The target was the mRNA-degrading endonuclease RelE of a RelBE toxin-antitoxin system from Nocardiopsaceae.

Target sequence: MTIRSVLWTPEAQAVAQKLPRNLRKQVRESLAALATGPIPPDNASPDMGVPDAYHVITSERTMIVGVYENEVRVWVIRVNT

Starting nanobody, numbered sequentially along the chain: QVKLEESGGGSVQTGGSLRLTCAASGRTSSIKSVGWFRQAPGKEREFVSGIIGLRGLTGYADSVKGRFTISRDNAKNTVDLQMNSLKPEDTAIYYCAAATINDLSPFPEDYDYWGQGTQVTVSS

In silico complex, binder last:
């Protein structure tokens, strides 16, 4: 079983720090699943044009991540209005 | 079971430098990442920088990138934050935090152990 490192862009960090508690919990749970789960991940939809990129979507926010053998990179978090 | 102790804080003029050290003791084998957070008066605790121990991967908040450098000391169980080109906006209590997950998380909730904090004051 591979346990991946999770890394963040500064842009994604800034959004994450402003999230309300329920969205922080969702993001943390999604990343825990991505760090230990299969490739392709069960909890994400593949990006149409960028290899290894995935969208983790709920009604409240979209997270764009890269999922690689040894790491998950959090590129973007967008909060839905 | 894990104790973290910060040192190296103090007062400095704008443009100055300080080096913070986080020393870990106890059952440290479970620690996977170490981060620095800071809290200015009236603000929430914010992520500054972090390092993943096994792979040496580092991360920085945008506000400190290029001015601060996180490193592990080869003397073991210490993590340093070199802070250069300090600004009054860097004034805060700086905390060392350690997590048992391999995540340079900006969420304080992901960090299991915390130091007492060390004051950094940057005067104009």
């Amino acid at each position: 079983m591979t346990i991946r490192s999770v890394l963040w862009t500064p842009e994604a960090q800034a959004v994450a720090q402003k999230l309300p508690r329920n969205l922080r919990k969702q993001v943390r749970e999604s990343l825990a699943a991505l760090a230990t789960g299969p490739i392709p991940p069960d909890n994400a939809s593949p990006d149409m044009g960028v290899p290894d990129a995935y969208h983790v979507i709920t009604s409240e926010r979209t997270m764009i991540v890269g999922v690689y053998e040894n790491e998950v990179r959090v590129w973007v978090i967008r909060v839905n209005t | 079971q894990v104790k973290l102790e910060e040192s190296g804080g103090g007062s400095v003029q704008t443009g100055g430098s300080l080096r913070l050290t986080c020393a870990a003791s106890g059952r440290t084998s479970s620690i996977k990442s170490v981060g620095w957070f800071r809290q200015a008066p009236g603000k929430e605790r914010e992520f500054v920088s972090g390092i993943i121990g096994l792979r040496g991967l580092t991360g920085y908040a945008d506000s400190v990138k290029g001015r601060f450098t996180i490193s592990r000391d080869n003397a073991k169980n210490t993590v340093d934050l070199q802070m250069n080109s300090l600004k009054p906006e860097d004034t805060a209590i700086y905390y060392c935090a350690a997590a048992t997950i391999n995540d340079l998380s900006p969420f304080p909730e992901d960090y299991d152990y915390w130091g007492q904090g060390t004051q950094v004051t940057v005067s104009s």

Every structure described here, and every gain, loss or lack of effect, was computed rather than measured.

The first variant, D112A in CDR3, was predicted to improve binding over the starting design and became the baseline. Neither Asp112 nor the alanine had a lasting contact with the target. Elsewhere, binder Arg55 came to rest against target Asn70, while binder Asn102 lost its packing against target Ser5. Removing the carboxylate may have acted indirectly on the loop, but the contacts offered no clear explanation.

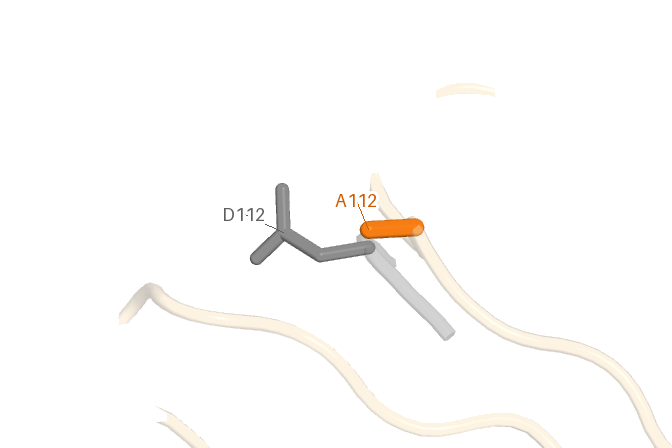
D112A is shown with the old side chain in gray and the new in orange; target residues, blue in close-ups, are too distant to appear here. The close-ups each come from a single predicted structure, whose polar contacts are dashed; the description keeps to bonds found in a majority of the models.

With D110T, also in CDR3, predicted affinity rose, and the replacement was kept. Asp110 had lain against the target's helical Arg28 and formed a salt bridge with it, whereas threonine only grazed that arginine. Binder Arg55 also let go of target Asn70. Lost contacts hardly account for a gain, but the result suggested that this salt bridge was dispensable, as exposed ion pairs often are when water competes for both charges.

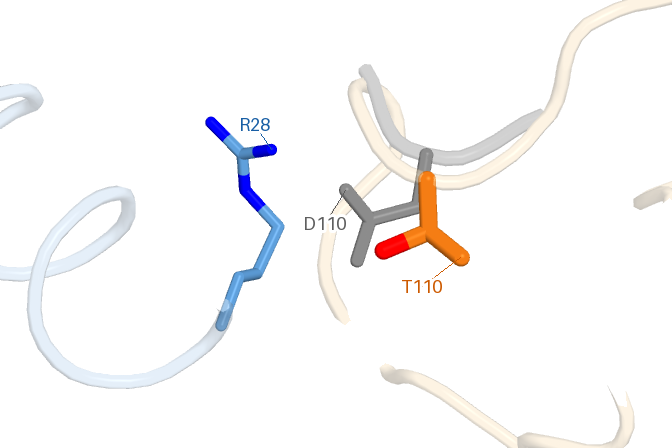
The D110T replacement is shown beside target Arg28.

At the neighboring position, E109V was predicted to impair binding severely. In the baseline, Glu109 formed salt bridges with target Arg21 and Arg24; with valine there, the nanobody could no longer be placed reliably on the target. A short, branched hydrocarbon has neither the reach nor the charge to pair with those arginines, which probably explained the loss. Glu109 stayed.

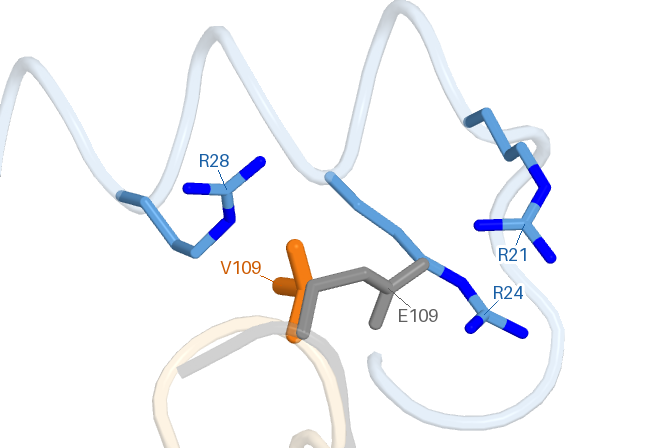
E109V is laid onto the earlier design's pose, with target Arg21, Arg24 and Arg28.

Predicted affinity fell sharply with D103G, earlier in CDR3. Asp103 had rested against Val6 and hydrogen-bonded to Trp8, both on a target strand, and the glycine variant yielded no trustworthy binding arrangement. The flanking binder residues, Asn102 and Leu104, normally made main-chain hydrogen bonds with Val6, so glycine may have both removed an anchor and loosened the segment that paired with the strand. The variant was discarded.

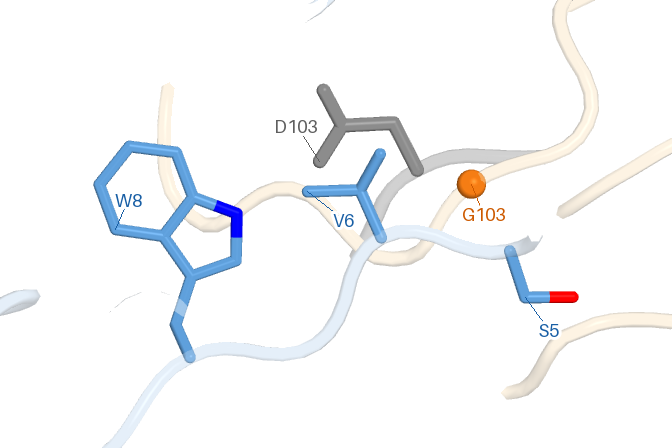
D103G is superimposed on the earlier design's pose, near target Ser5, Val6 and Trp8.

The E109W variant made the modelled interface deteriorate greatly and was dropped. Its placement was too uncertain to say what, if anything, replaced the glutamate's salt bridges to target Arg21 and Arg24. Tryptophan has ample reach but no charge. Since small and large hydrophobic residues had both fared badly, the carboxylate seemed to be what suited this basic patch.

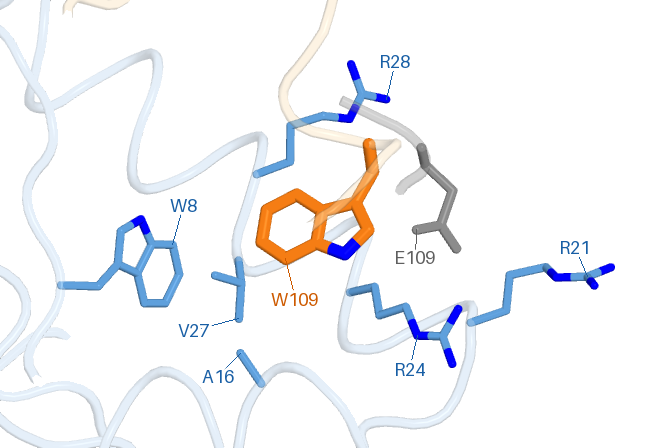
E109W appears among target Trp8, Ala16, Arg21, Arg24, Val27 and Arg28.

D103T brought a large fall in predicted affinity, leaving the baseline unchanged. Where aspartate had engaged target Val6 and Trp8, threonine gave no dependable model of the complex. The extra flexibility of glycine therefore could not be the whole story at this position. Threonine is polar, but its hydroxyl sits close to the backbone on a branched carbon, and it probably could not reproduce the aspartate's hydrogen-bonding geometry.

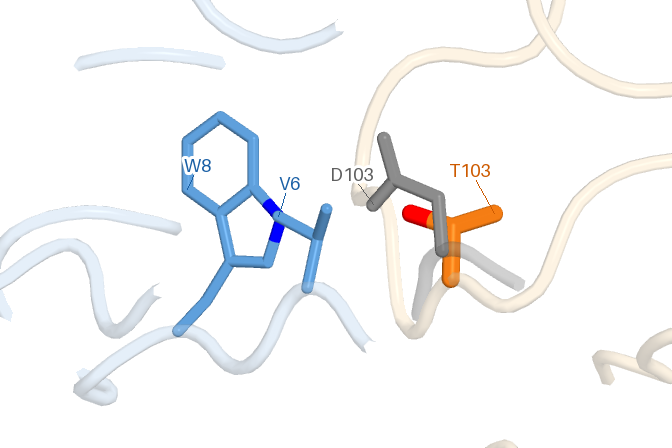
The D103T replacement is drawn with target Val6 and Trp8.

T110F was predicted to impair binding, so Thr110 was retained. The threonine had only brushed target Arg28, while the phenyl ring lay against both Arg24 and Arg28. At the same time, binder Phe107 lost its own contact with Arg28, suggesting that the rings competed for the same surface. Aspartate and phenylalanine each touched the target more than threonine did, yet the predictions preferred the small, neutral residue.

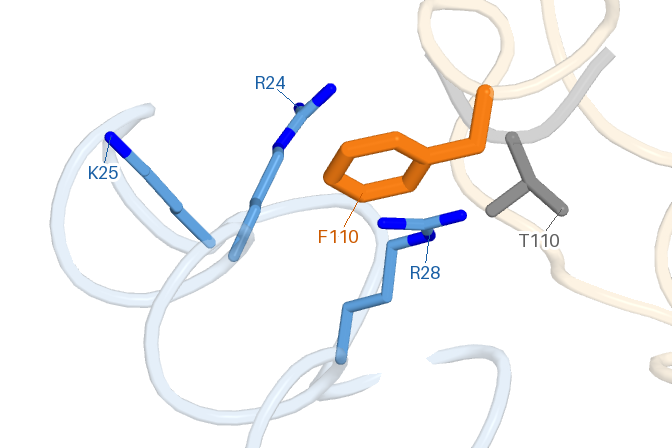
T110F is shown alongside target Arg24, Lys25 and Arg28.

With F107Q, in the middle of CDR3, the modelled interface deteriorated drastically. Phe107 had nestled among target Trp8, Ala16, Arg24, Val27 and Arg28, where the strand meets the helices, but the glutamine variant had no convincing docked position and was set aside. Those target residues, including the aliphatic stems of the arginines, offer a largely nonpolar surface that would probably repay an amide poorly for shedding its water.

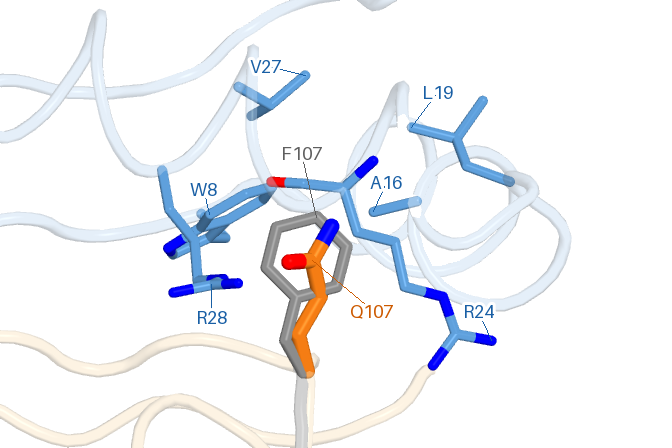
F107Q is laid onto the earlier design's pose, among target Trp8, Ala16, Leu19, Arg24, Val27 and Arg28.

Predicted affinity fell with S105G, in the same loop, and the serine was kept. Both residues made only glancing contact with target Trp8, but the binder's framework residue Tyr60 lost its backbone hydrogen bond to target Gln13. The local contacts did not explain the decline. One possibility is that serine helped hold CDR3 in shape, and that a more flexible loop changed how the nanobody sat.

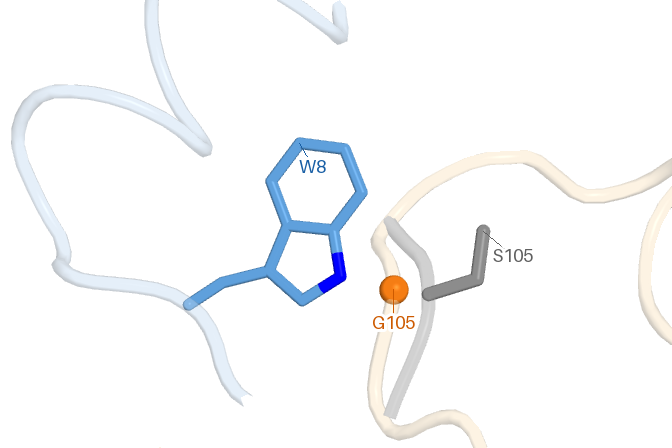
The S105G replacement is shown next to target Trp8.

F107Y was predicted to impair binding and was not carried forward. Tyrosine preserved the packing against target Ala16, Arg24, Val27 and Arg28 and added a hydrogen bond to the Ala16 backbone, but it lost contact with Trp8. Fitting the hydroxyl into this nonpolar site may have shifted the ring and cost more than the new bond returned.

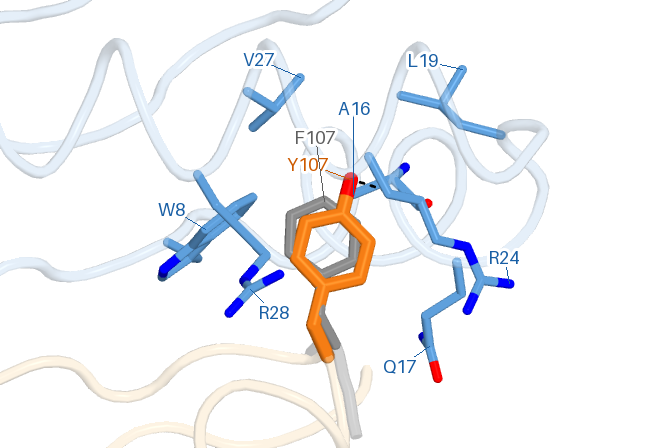
F107Y is surrounded by target Trp8, Ala16, Gln17, Leu19, Arg24, Val27 and Arg28.

The modelled interface deteriorated with D103N, though less than with glycine or threonine. Like aspartate, asparagine sat against target Val6 and hydrogen-bonded to Trp8, so the contacts alone did not separate them. The series suggested that an aspartate-like shape maintained the binding arrangement, while the charge added something further, perhaps a better acceptor for the indole NH. Asp103 remained in the baseline.

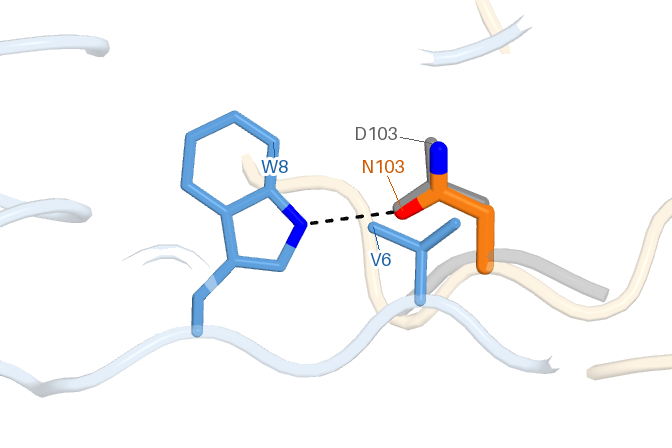
D103N appears with target Val6 and Trp8.

F107V lowered predicted affinity and was rejected. Valine still reached target Ala16 and Arg24 but gave up the phenylalanine's contacts with Trp8, Val27 and Arg28. Unlike glutamine, it supported a defined complex, consistent with a preference for nonpolar side chains, but it was probably too short to fill the site.

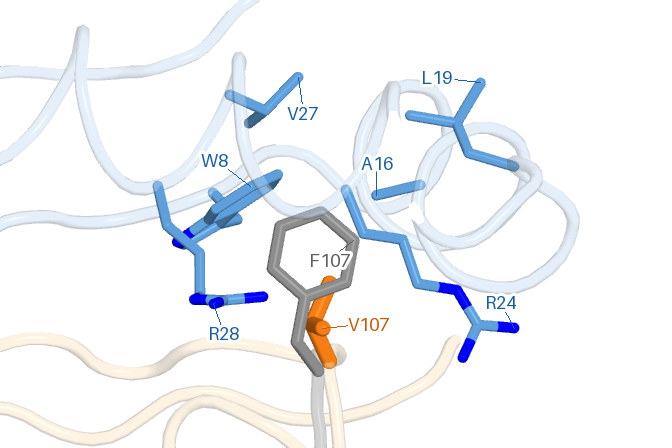
F107V is drawn with target Trp8, Ala16, Leu19, Arg24, Val27 and Arg28.

F107L was predicted to improve binding and joined D112A/D110T in the baseline. Leucine lay against target Ala16, Arg24 and Arg28, without the phenylalanine's contacts to Trp8 and Val27, and binder Glu109 gained packing against Arg28. Losing Trp8 therefore could not by itself explain the tyrosine and valine results. Leucine extends farther than valine and is more adaptable than an aromatic ring, so it may have fitted the helical surface while letting Glu109 settle closer.

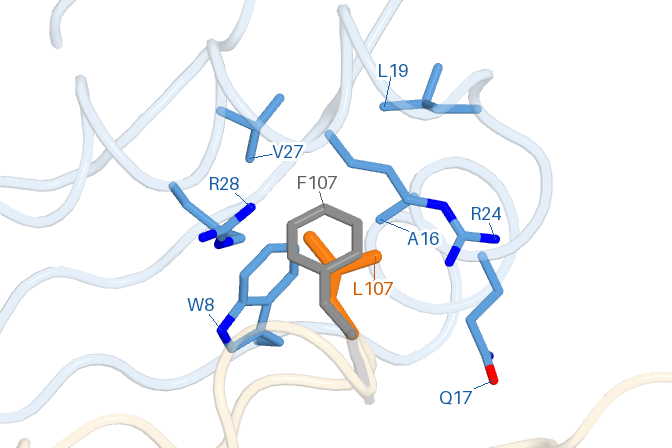
F107L is shown amid target Trp8, Ala16, Gln17, Leu19, Arg24, Val27 and Arg28.

In CDR2, L54I left predicted affinity essentially unchanged against this new baseline. Neither leucine nor isoleucine engaged the target consistently, so moving the branch point of the side chain presumably altered little at the interface. Leu54 was retained.

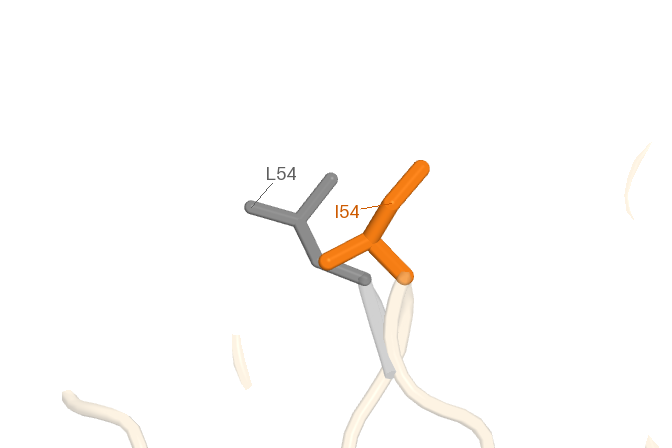
L54I is shown with no target residue near enough to be drawn.

S33A, in CDR1, had no appreciable effect on predicted binding. Position 33 made no persistent contact with the target, with or without its hydroxyl. Binder Ile52 picked up packing against target Leu7, but this brought no evident benefit, and the replacement was not adopted.

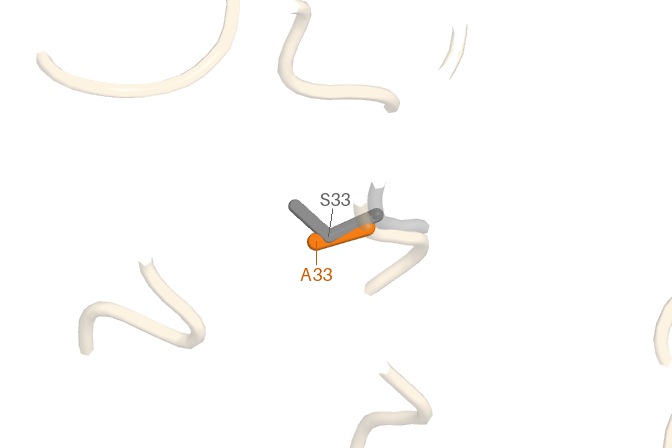
S33A appears without target residues, as none lies close enough.

Back in CDR3, S105K was predicted to impair binding severely and was discarded. Ser105 had merely skimmed target Trp8, yet with lysine the nanobody's position on the target became uncertain. A light contact need not mean spare room. Lying between binder Leu104 and Pro106, both pressed against the target, a long, charged side chain may have had nowhere favorable to go.

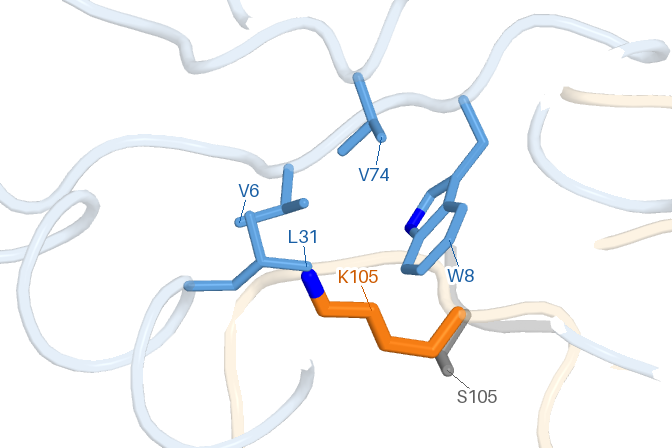
S105K is overlaid on the earlier design's pose, with target Val6, Trp8, Leu31 and Val74.

With S105V, predicted affinity fell steeply, and the baseline stood. The serine's light touch on target Trp8 gave way to a complex too uncertain to interpret. Because valine is neutral, lysine's charge was unlikely to be the only difficulty here. Together with the milder loss for glycine, this pointed to a confined position where serine supported the loop and larger side chains disrupted it.

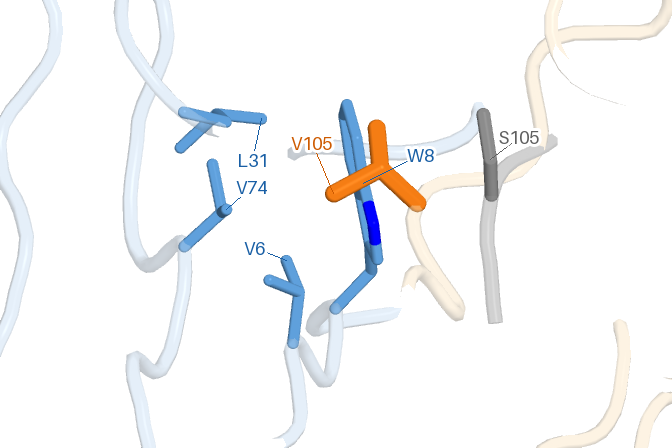
S105V is laid onto the earlier design's pose, beside target Val6, Trp8, Leu31 and Val74.

The best design overall was F107L/D110T/D112A, which had a confidently modelled interface and was predicted to bind far better than the starting nanobody.

Final sequence: QVKLEESGGGSVQTGGSLRLTCAASGRTSSIKSVGWFRQAPGKEREFVSGIIGLRGLTGYADSVKGRFTISRDNAKNTVDLQMNSLKPEDTAIYYCAAATINDLSPLPETYAYWGQGTQVTVSS

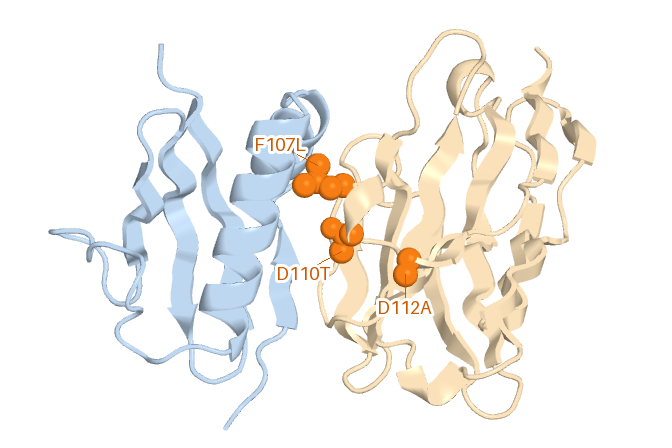
The whole final complex is shown with the target in pale blue, the binder in pale orange and the side chains changed by F107L/D110T/D112A as orange spheres.

Against this target, the predictions favored a CDR3 that paired with the target's strand and reached across to its helices. Binder Asn102 and Leu104 made main-chain hydrogen bonds with target Val6, and binder Pro106 rested on target Trp8, Gln13 and Gln17. Around them, CDR2 residues Ile52 and Leu57 covered target Ser5 and Leu7, while framework residues Phe47, Tyr60 and Asp62 met the target helix bearing Pro10, Gln13 and Gln17. None of these binder residues was varied, so their preferences remained untested.

Among the binder positions that were varied, the predictions favored aspartate at 103 to hydrogen-bond with target Trp8, a small serine at 105, a medium-sized hydrophobic leucine at 107 against target Ala16, Arg24 and Arg28, and glutamate at 109 to pair with Arg24. Acidic residues were not useful everywhere, since small, neutral side chains were preferred to aspartate at 110 and 112. The replacements to avoid were hydrophobic residues in place of Glu109, even a close analogue of Asp103, either glycine or added bulk at 105, polar or undersized side chains at 107, and a phenyl ring at 110.